Target, the ribosomal protein S18 acetylase RimI from Roseobacteraceae: MQNMATTAHPVRIRRAERGDAPALLRMVAALAEHHGDIATLTPRALERDLFGPSACASALLALNGTDAVGYAVLSSSPRLHSGRRVMEVHHLFVDSAHRGTGVGRRLMAAAVVEARRQDCGELEVGTDAENARAQAIYGSLGFAPRSPRGPRFALSLPAAGTLPEGWI

Starting nanobody, numbered sequentially rather than by an antibody scheme: EVQLVESGGGVVQPGRSLRLSCAASGFTFSYYLMSWVRQAPGKGLEWIGDILSPDFIFYNPSLKSLVTISRDDSTNTLYLQMNSLRAEDTAIYYCAKEGQYNFGLYDLWGKGTLVTVSS

Predicted structure:
Amino acid sequence: MQNMATTAHPVRIRRAERGDAPALLRMVAALAEHHGDIATLTPRALERDLFGPSACASALLALNGTDAVGYAVLSSSPRLHSGRRVMEVHHLFVDSAHRGTGVGRRLMAAAVVEARRQDCGELEVGTDAENARAQAIYGSLGFAPRSPRGPRFALSLPAAGTLPEGWI
Amino acid sequence: EVQLVESGGGVVQPGRSLRLSCAASGFTFSYYLMSWVRQAPGKGLEWIGDILSPDFIFYNPSLKSLVTISRDDSTNTLYLQMNSLRAEDTAIYYCAKEGQYNFGLYDLWGKGTLVTVSS
Repeated sequence: MQNMATTAHPVRIRRAERGDAPALLRMVAALAEHHGDIATLTPRALERDLFGPSACASALLALNGTDAVGYAVLSSSPRLHSGRRVMEVHHLFVDSAHRGTGVGRRLMAAAVVEARRQDCGELEVGTDAENARAQAIYGSLGFAPRSPRGPRFALSLPAAGTLPEGWI
Repeated sequence: EVQLVESGGGVVQPGRSLRLSCAASGFTFSYYLMSWVRQAPGKGLEWIGDILSPDFIFYNPSLKSLVTISRDDSTNTLYLQMNSLRAEDTAIYYCAKEGQYNFGLYDLWGKGTLVTVSS
């Protein structure tokens, strides 16, 4: 029996590959512009983080024919105290021309499948506290809200070799 | 022993309802997006819809009001409920498994079940 490689649905979802870098860079820039920001992602950083030997994330790509129309960036991490993995959706973007057509929901379905493939017990996604629309969408997909965590602290790492006074 | 087996087809009068089943074996059914696709005589394949879970069900917009897709992961079974059947719904109905790495392409097909809507 012939394998029927059909495009019965106009939008396909697959893992992004190295050759998809131009489309990913374009869409990351479009997402940043939508938020009034400038994307600083370089092709070198994209290769390091998604495709190189030290990759720490992966991407799913939504295609309408040959056109990339959306993406999701995913990473998983262990929760050592529970022995389970958690997958986080870091980015979810759909081109403005395809919003409201189900592409975002298909990207999230593909993220669920990827999370199961990686033995994750949970899939997480975040949004701004003031983004009521995104929160409602995630609720309708079966995501439950989580309690806020306590404060988080960050140290800027602008140069190698020097620690703040008092660390040693 | 990896297979999909459809059942529930047959001859049915217009206006009636019909429920098709698809029994899956040989893979972890609950992990995958499952699809219904049909082919009317002399026509191409027509996607009906996909399901991963109750929160992730996708329908062909032209069929959305006529069909309901469900699954029972405890029995490895996919279902298609069709209502108010018309002569144009006469087709071979297939269940299919979408690829883990490539949604929109099917890596496993059933043999299909024939539905004939005739008075």

All structures and outcomes below were computed, and none came from a binding measurement.

## Round 1: D50A/I57Y

The CDR2 pair D50A/I57Y underperformed in silico against the starting design, which served as the first reference. It removed a negative charge and replaced a branched side chain with an aromatic one. Neither design could be placed reliably on the target, so contacts offered no explanation.

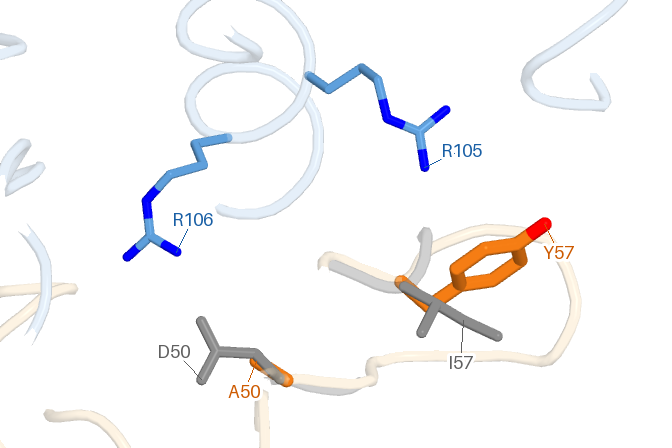
D50A/I57Y near target Arg105 and Arg106, with old side chains in gray, new ones in orange and target residues in blue. Throughout, dashed lines are the polar contacts of just the one model drawn; the text goes by what most predictions agree on, which may be fewer bonds.

## Round 2: F58E

F58E, also in CDR2, was predicted to be neutral and was not kept. Exchanging an aromatic ring for a carboxylate was a large chemical change, but with the binding mode uncertain before and after, the tie said little about this position.

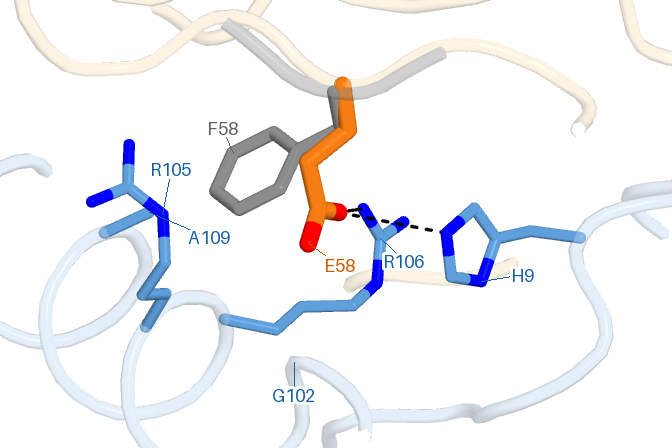
F58E with target His9, Gly102, Arg105, Arg106 and Ala109.

## Round 3: S30F/N102L

The calculation disfavored S30F/N102L. Two polar binder residues, one in CDR1 and one in CDR3, became hydrophobic. The added nonpolar surface produced no well-defined complex, and the effects of the two mutations could not be separated.

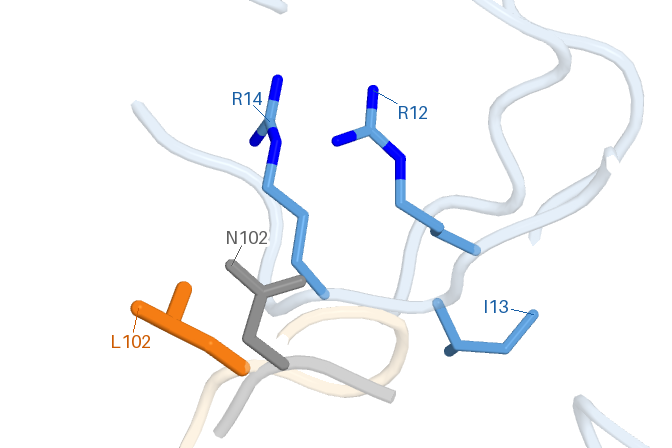
N102L beside target Arg12, Ile13 and Arg14.

## Round 4: D50Q

D50Q was predicted to be harmful. It replaced the CDR2 carboxylate with a longer, uncharged amide. Either charge or length may have mattered, but there were no dependable contacts to judge from.

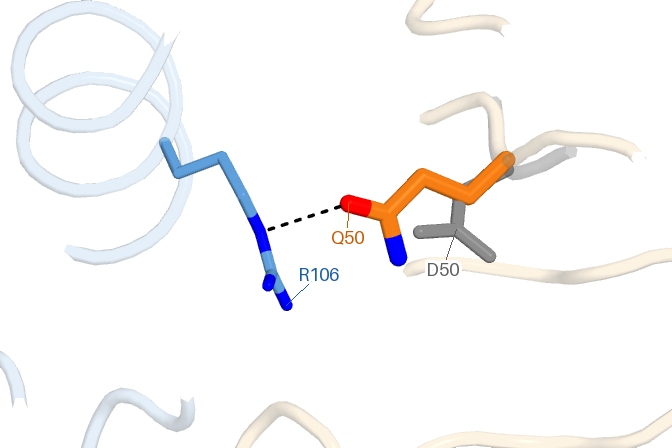
D50Q next to target Arg106.

## Round 5: F103E

In CDR3, F103E was predicted to be deleterious. The nanobody's placement remained unresolved, so the idea that this position needed a hydrophobic side chain rested on chemistry alone.

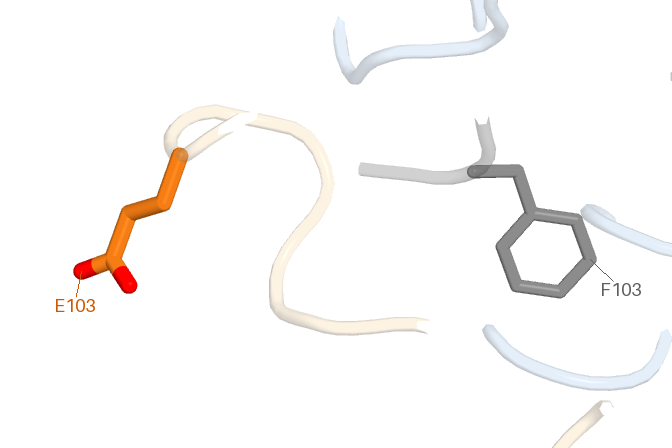
F103E, with the old binder laid onto the new pose and no target residue close enough to draw.

## Round 6: I57E/Y106Q

I57E/Y106Q underperformed the reference in silico. An acid replaced a CDR2 isoleucine and an amide replaced a CDR3 tyrosine, reducing nonpolar surface in both loops. No trustworthy interface emerged, and neither mutation could be blamed individually.

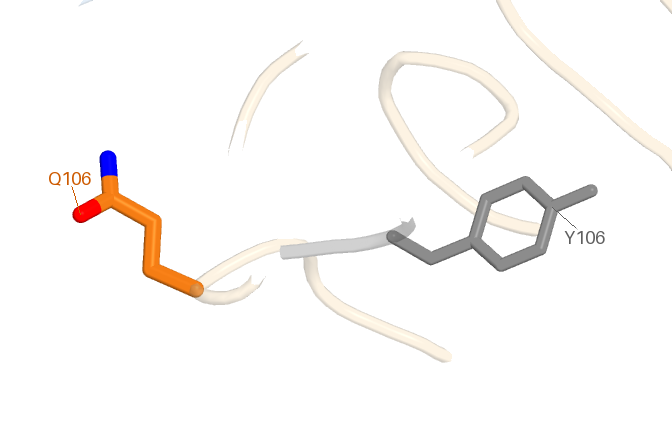
Y106Q, with the old binder superimposed on the new pose and no target residue within drawing range.

## Round 7: F58I

F58I was disfavored by the calculation, leaving the starting design as the reference. Isoleucine kept this CDR2 position hydrophobic, yet fell short where glutamate had tied. The models were too uncertain to show why.

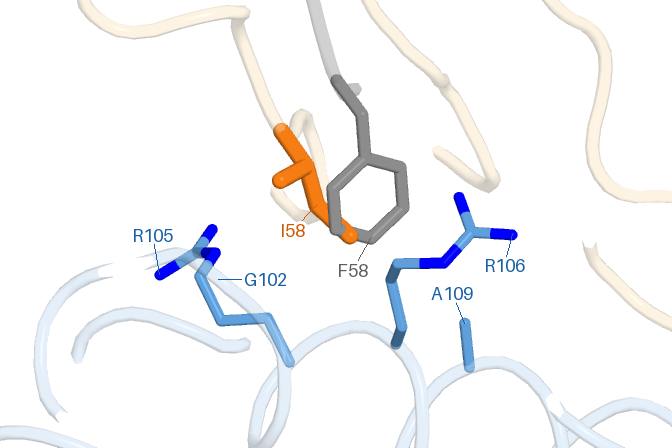
F58I among target Gly102, Arg105, Arg106 and Ala109.

## Round 8: D55Q

D55Q outperformed the starting design in silico by a wide margin and became the reference. With this CDR2 mutation, the nanobody settled into a well-defined position. Binder Gln55 lay against target Leu141 and made a backbone hydrogen bond to target Arg105, both helical residues.

A plausible reading was that a short, charged aspartate was costly to shield from water beside a leucine, whereas glutamine offered a neutral end group and an extra methylene. The aspartate's own contacts were unknown, so this remained an inference.

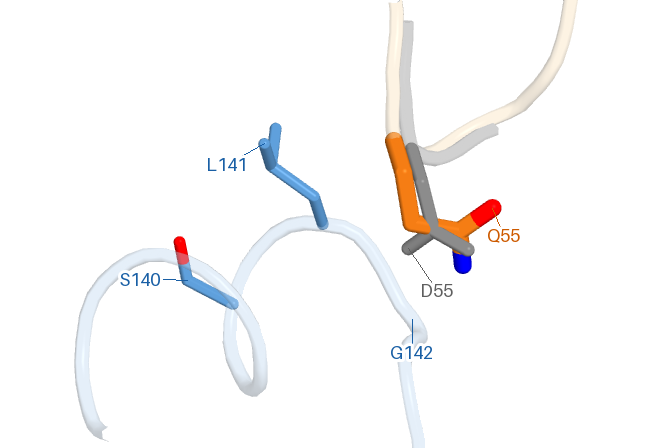
D55Q alongside target Ser140, Leu141 and Gly142.

## Round 9: G104D

G104D was predicted to destabilize the complex and was dropped. In CDR3, Gly104 had only grazed target Thr6 and Arg12, while the aspartate rested against Arg12 and formed a salt bridge with it. The added contact did not account for the loss. Glycine may have allowed a backbone shape or close fit worth more than the ion pair.

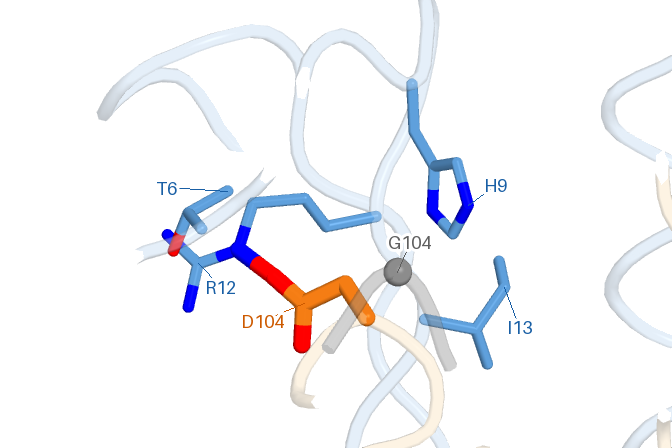
G104D with target Thr6, His9, Arg12 and Ile13.

## Round 10: D50S

D50S was predicted to be harmless, though it brought no gain and was not adopted. Binder Asp50 had formed a salt bridge with target Arg106, whereas serine merely brushed target His9. The bridge therefore seemed dispensable here, at least when a small polar residue took the aspartate's place.

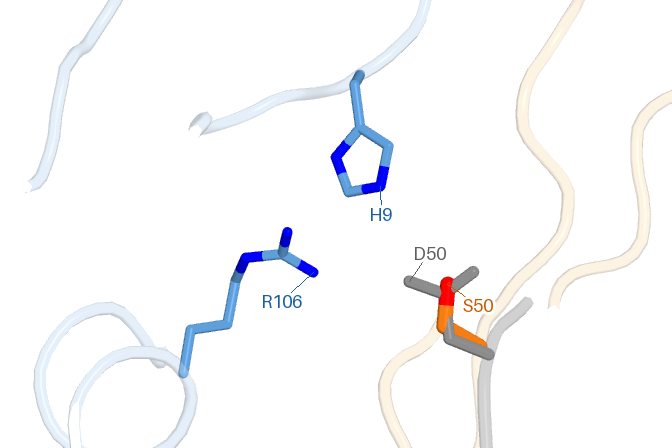
D50S near target His9 and Arg106.

## Round 11: F103P

The calculation disfavored F103P. Binder Phe103 had shared a main-chain hydrogen bond with Ile13, on a target strand, and nestled against that residue and the target's helical Ala109, Ala110 and Val113. Proline made only glancing contact with target Ile13, Arg14 and Arg15.

Proline lacks a backbone NH and has little reach, which probably cost both the bond and the hydrophobic fit. A new contact between binder Gln100 and target Arg117 did not compensate.

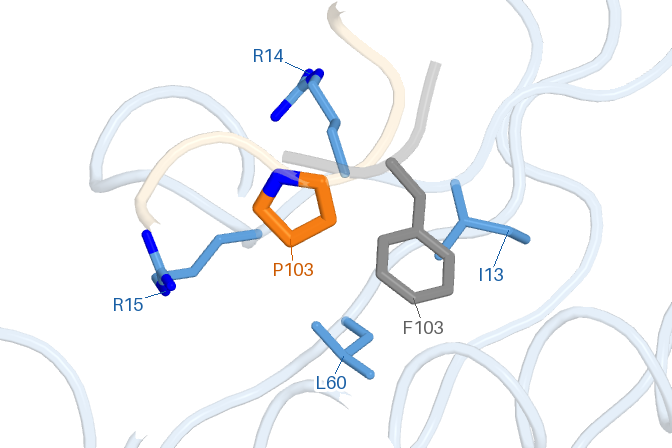
F103P, with the old binder laid onto the new pose, beside target Ile13, Arg14, Arg15 and Leu60.

## Round 12: F103L

F103L was predicted to be beneficial and joined D55Q in the reference. Binder Leu103 preserved the main-chain hydrogen bond with target Ile13 and sat against Ile13 and Ala110, giving up the ring's contacts with Ala109 and Val113. Elsewhere, binder Gln100 reached target Arg117, while framework Trp47 parted from target Ala8.

Leucine thus did better while touching fewer residues. A smaller hydrophobic side chain may have fitted more comfortably between strand and helix, leaving the backbone pairing intact.

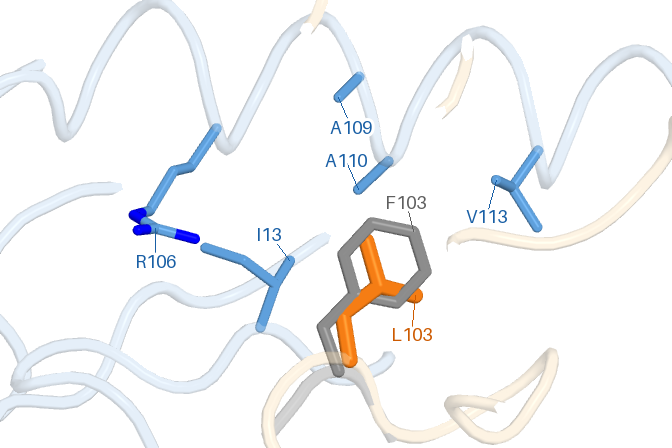
F103L among target Ile13, Arg106, Ala109, Ala110 and Val113.

## Round 13: D50Q/F58E

D50Q/F58E was predicted to be severely deleterious and was discarded. In the reference, binder Asp50 had hydrogen-bonded to target His9 and paired with the charge of Arg106, while binder Phe58 covered target Arg105, Arg106 and Ala109. The double mutant no longer had a credible binding mode.

The ring had probably used the nonpolar stretches of the arginine side chains, a role that glutamate would fill poorly despite its opposite charge. Neither mutation was tried alone on this reference, so their shares of the loss were unknown.

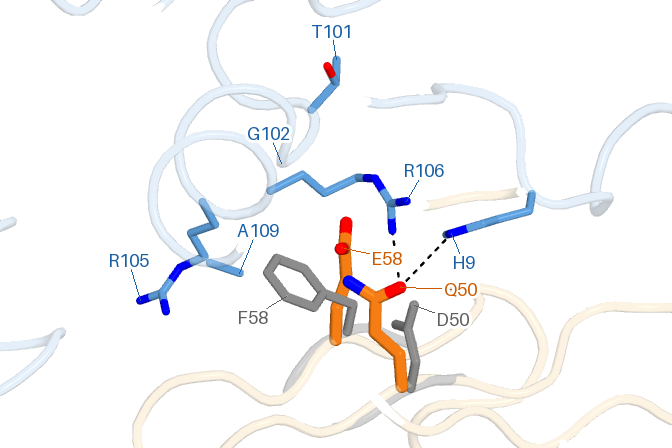
D50Q/F58E with target His9, Thr101, Gly102, Arg105, Arg106 and Ala109.

## Round 14: E98N

E98N, near the start of CDR3, underperformed in silico. Neither the glutamate nor the asparagine touched the target consistently in this comparison. Binder Trp47 gained contact with target Ala8 and binder Leu103 with target Ala109, while binder Leu105 lost target Arg12. These shifts gave no clear explanation, though the glutamate may have supported the loop or complemented the arginine-rich target surface.

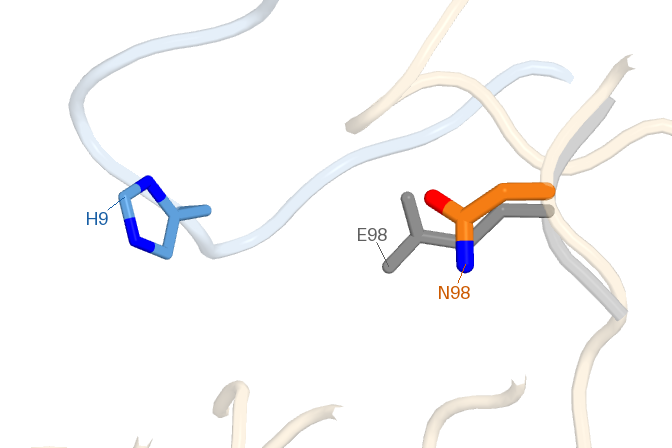
E98N and target His9.

## Round 15: Y106L

Y106L was predicted to be neutral, so the reference kept its tyrosine. That CDR3 ring had leaned on Thr7 in the target's N-terminal loop, whereas leucine only skimmed target Thr6. Binder Trp47 also regained contact with target Ala8. The ring's contact appeared to be minor or readily offset.

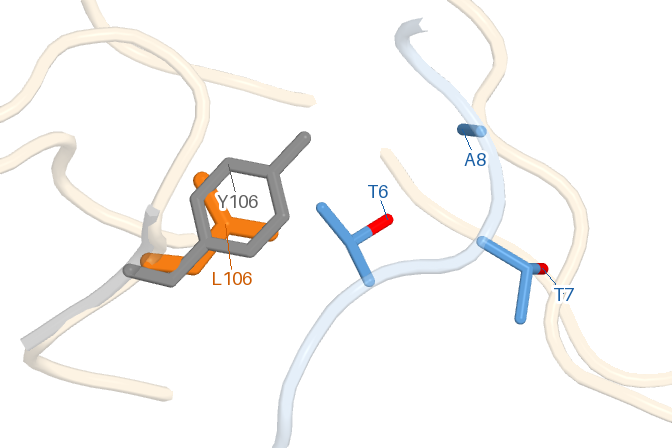
Y106L beside target Thr6, Thr7 and Ala8.

## Round 16: G99N/Y106L

G99N/Y106L was favored by the calculation, and both CDR3 mutations entered the reference. Binder position 99 had no persistent target contact as either glycine or asparagine. Position 106 traded its contact with target Thr7 for a faint one with Met4, and binder Leu105 lost contact with target Arg12.

Because Y106L alone had been neutral, the gain pointed to G99N, either by itself or in concert with the leucine. The contacts did not explain it, but replacing a flexible glycine may have steadied the loop.

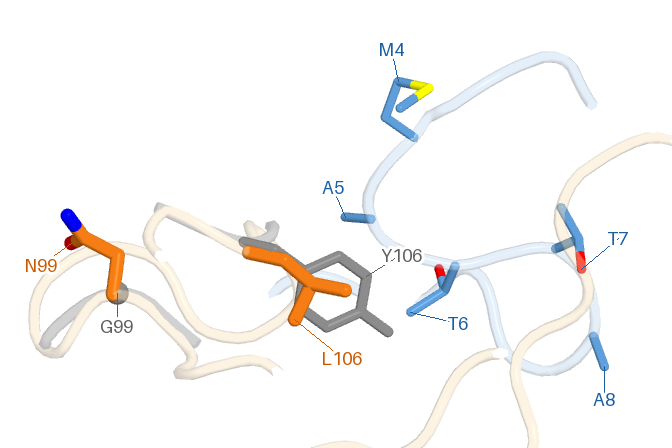
G99N/Y106L with target Met4, Ala5, Thr6, Thr7 and Ala8.

## Round 17: G104W

G104W was predicted to destabilize the complex greatly and was rejected. Binder Gly104 had lightly contacted target Arg12 and Arg106, and tryptophan pressed against target Met4 and Arg12. Meanwhile, the salt bridge that binder Glu98 made with target Arg106 in this reference disappeared, as did the hydrogen bond from binder Asn102 to target Arg12.

The bulky indole probably displaced CDR3. Together with G104D, this suggested that the loop depended on glycine's small size or backbone freedom here.

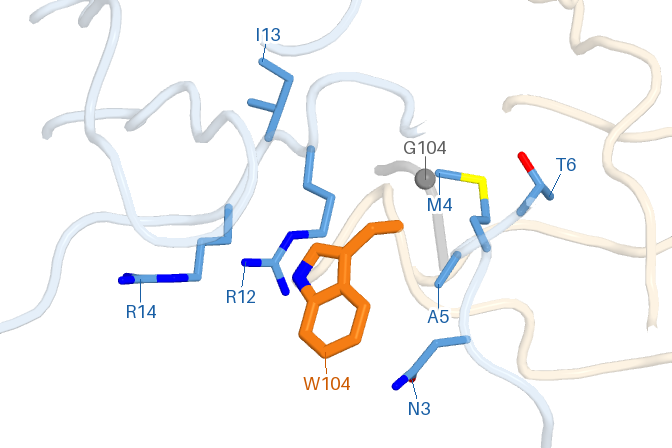
G104W among target Asn3, Met4, Ala5, Thr6, Arg12, Ile13 and Arg14.

## The best design

The top-ranked variant carried D55Q/G99N/F103L/Y106L. It far outperformed the starting design in silico and had a confidently predicted interface.

Its sequence: EVQLVESGGGVVQPGRSLRLSCAASGFTFSYYLMSWVRQAPGKGLEWIGDILSPQFIFYNPSLKSLVTISRDDSTNTLYLQMNSLRAEDTAIYYCAKENQYNLGLLDLWGKGTLVTVSS

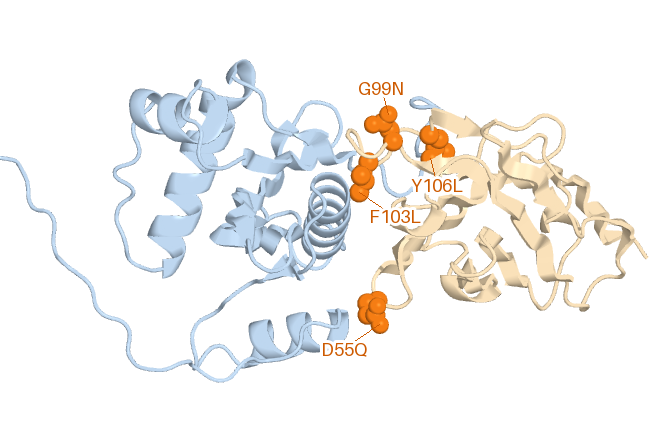
The whole final complex, with the target in pale blue, the binder in pale orange and the side chains of D55Q/G99N/F103L/Y106L as orange spheres.

## What the predictions favored

The predictions favored a largely hydrophobic CDR2 against the target's helices. Binder Leu52, Phe56 and Phe58 together covered target Arg105, Arg106, Met108, Ala109, Val112, Val113 and Leu141, although positions 52 and 56 were never varied. The largest gain came from neutral glutamine in place of aspartate at binder position 55, next to target Leu141.

In CDR3, the calculation preferred a hydrophobic residue at position 103 that could still pair its backbone with target Ile13. Leucine ranked above phenylalanine, and glutamate and proline below it. Glycine was preferred at binder position 104, and Asn99 was favored alongside Leu106 without steadily touching the target.

Polar contacts surrounded this core in the final model. Binder Asp50 and Glu98 formed salt bridges with target Arg106, and binder Asn102 hydrogen-bonded to target Arg12. Position 50 accepted serine, while both variants with glutamine there fell behind, and position 98 did better with glutamate than asparagine. Binder Ser30 and Tyr31 met target Arg116, binder Gln100 and Tyr101 met target Arg117, and framework Trp47 and Asn60 met target His9 and Ala8, respectively.

The binder changes to avoid, according to these predictions, were aspartate at 55, an acid or proline at 103, replacement of Gly104, and loss of Asp50 and Phe58 together. Side chains that fitted the existing loop geometry appeared to count for more than ones that simply added contacts.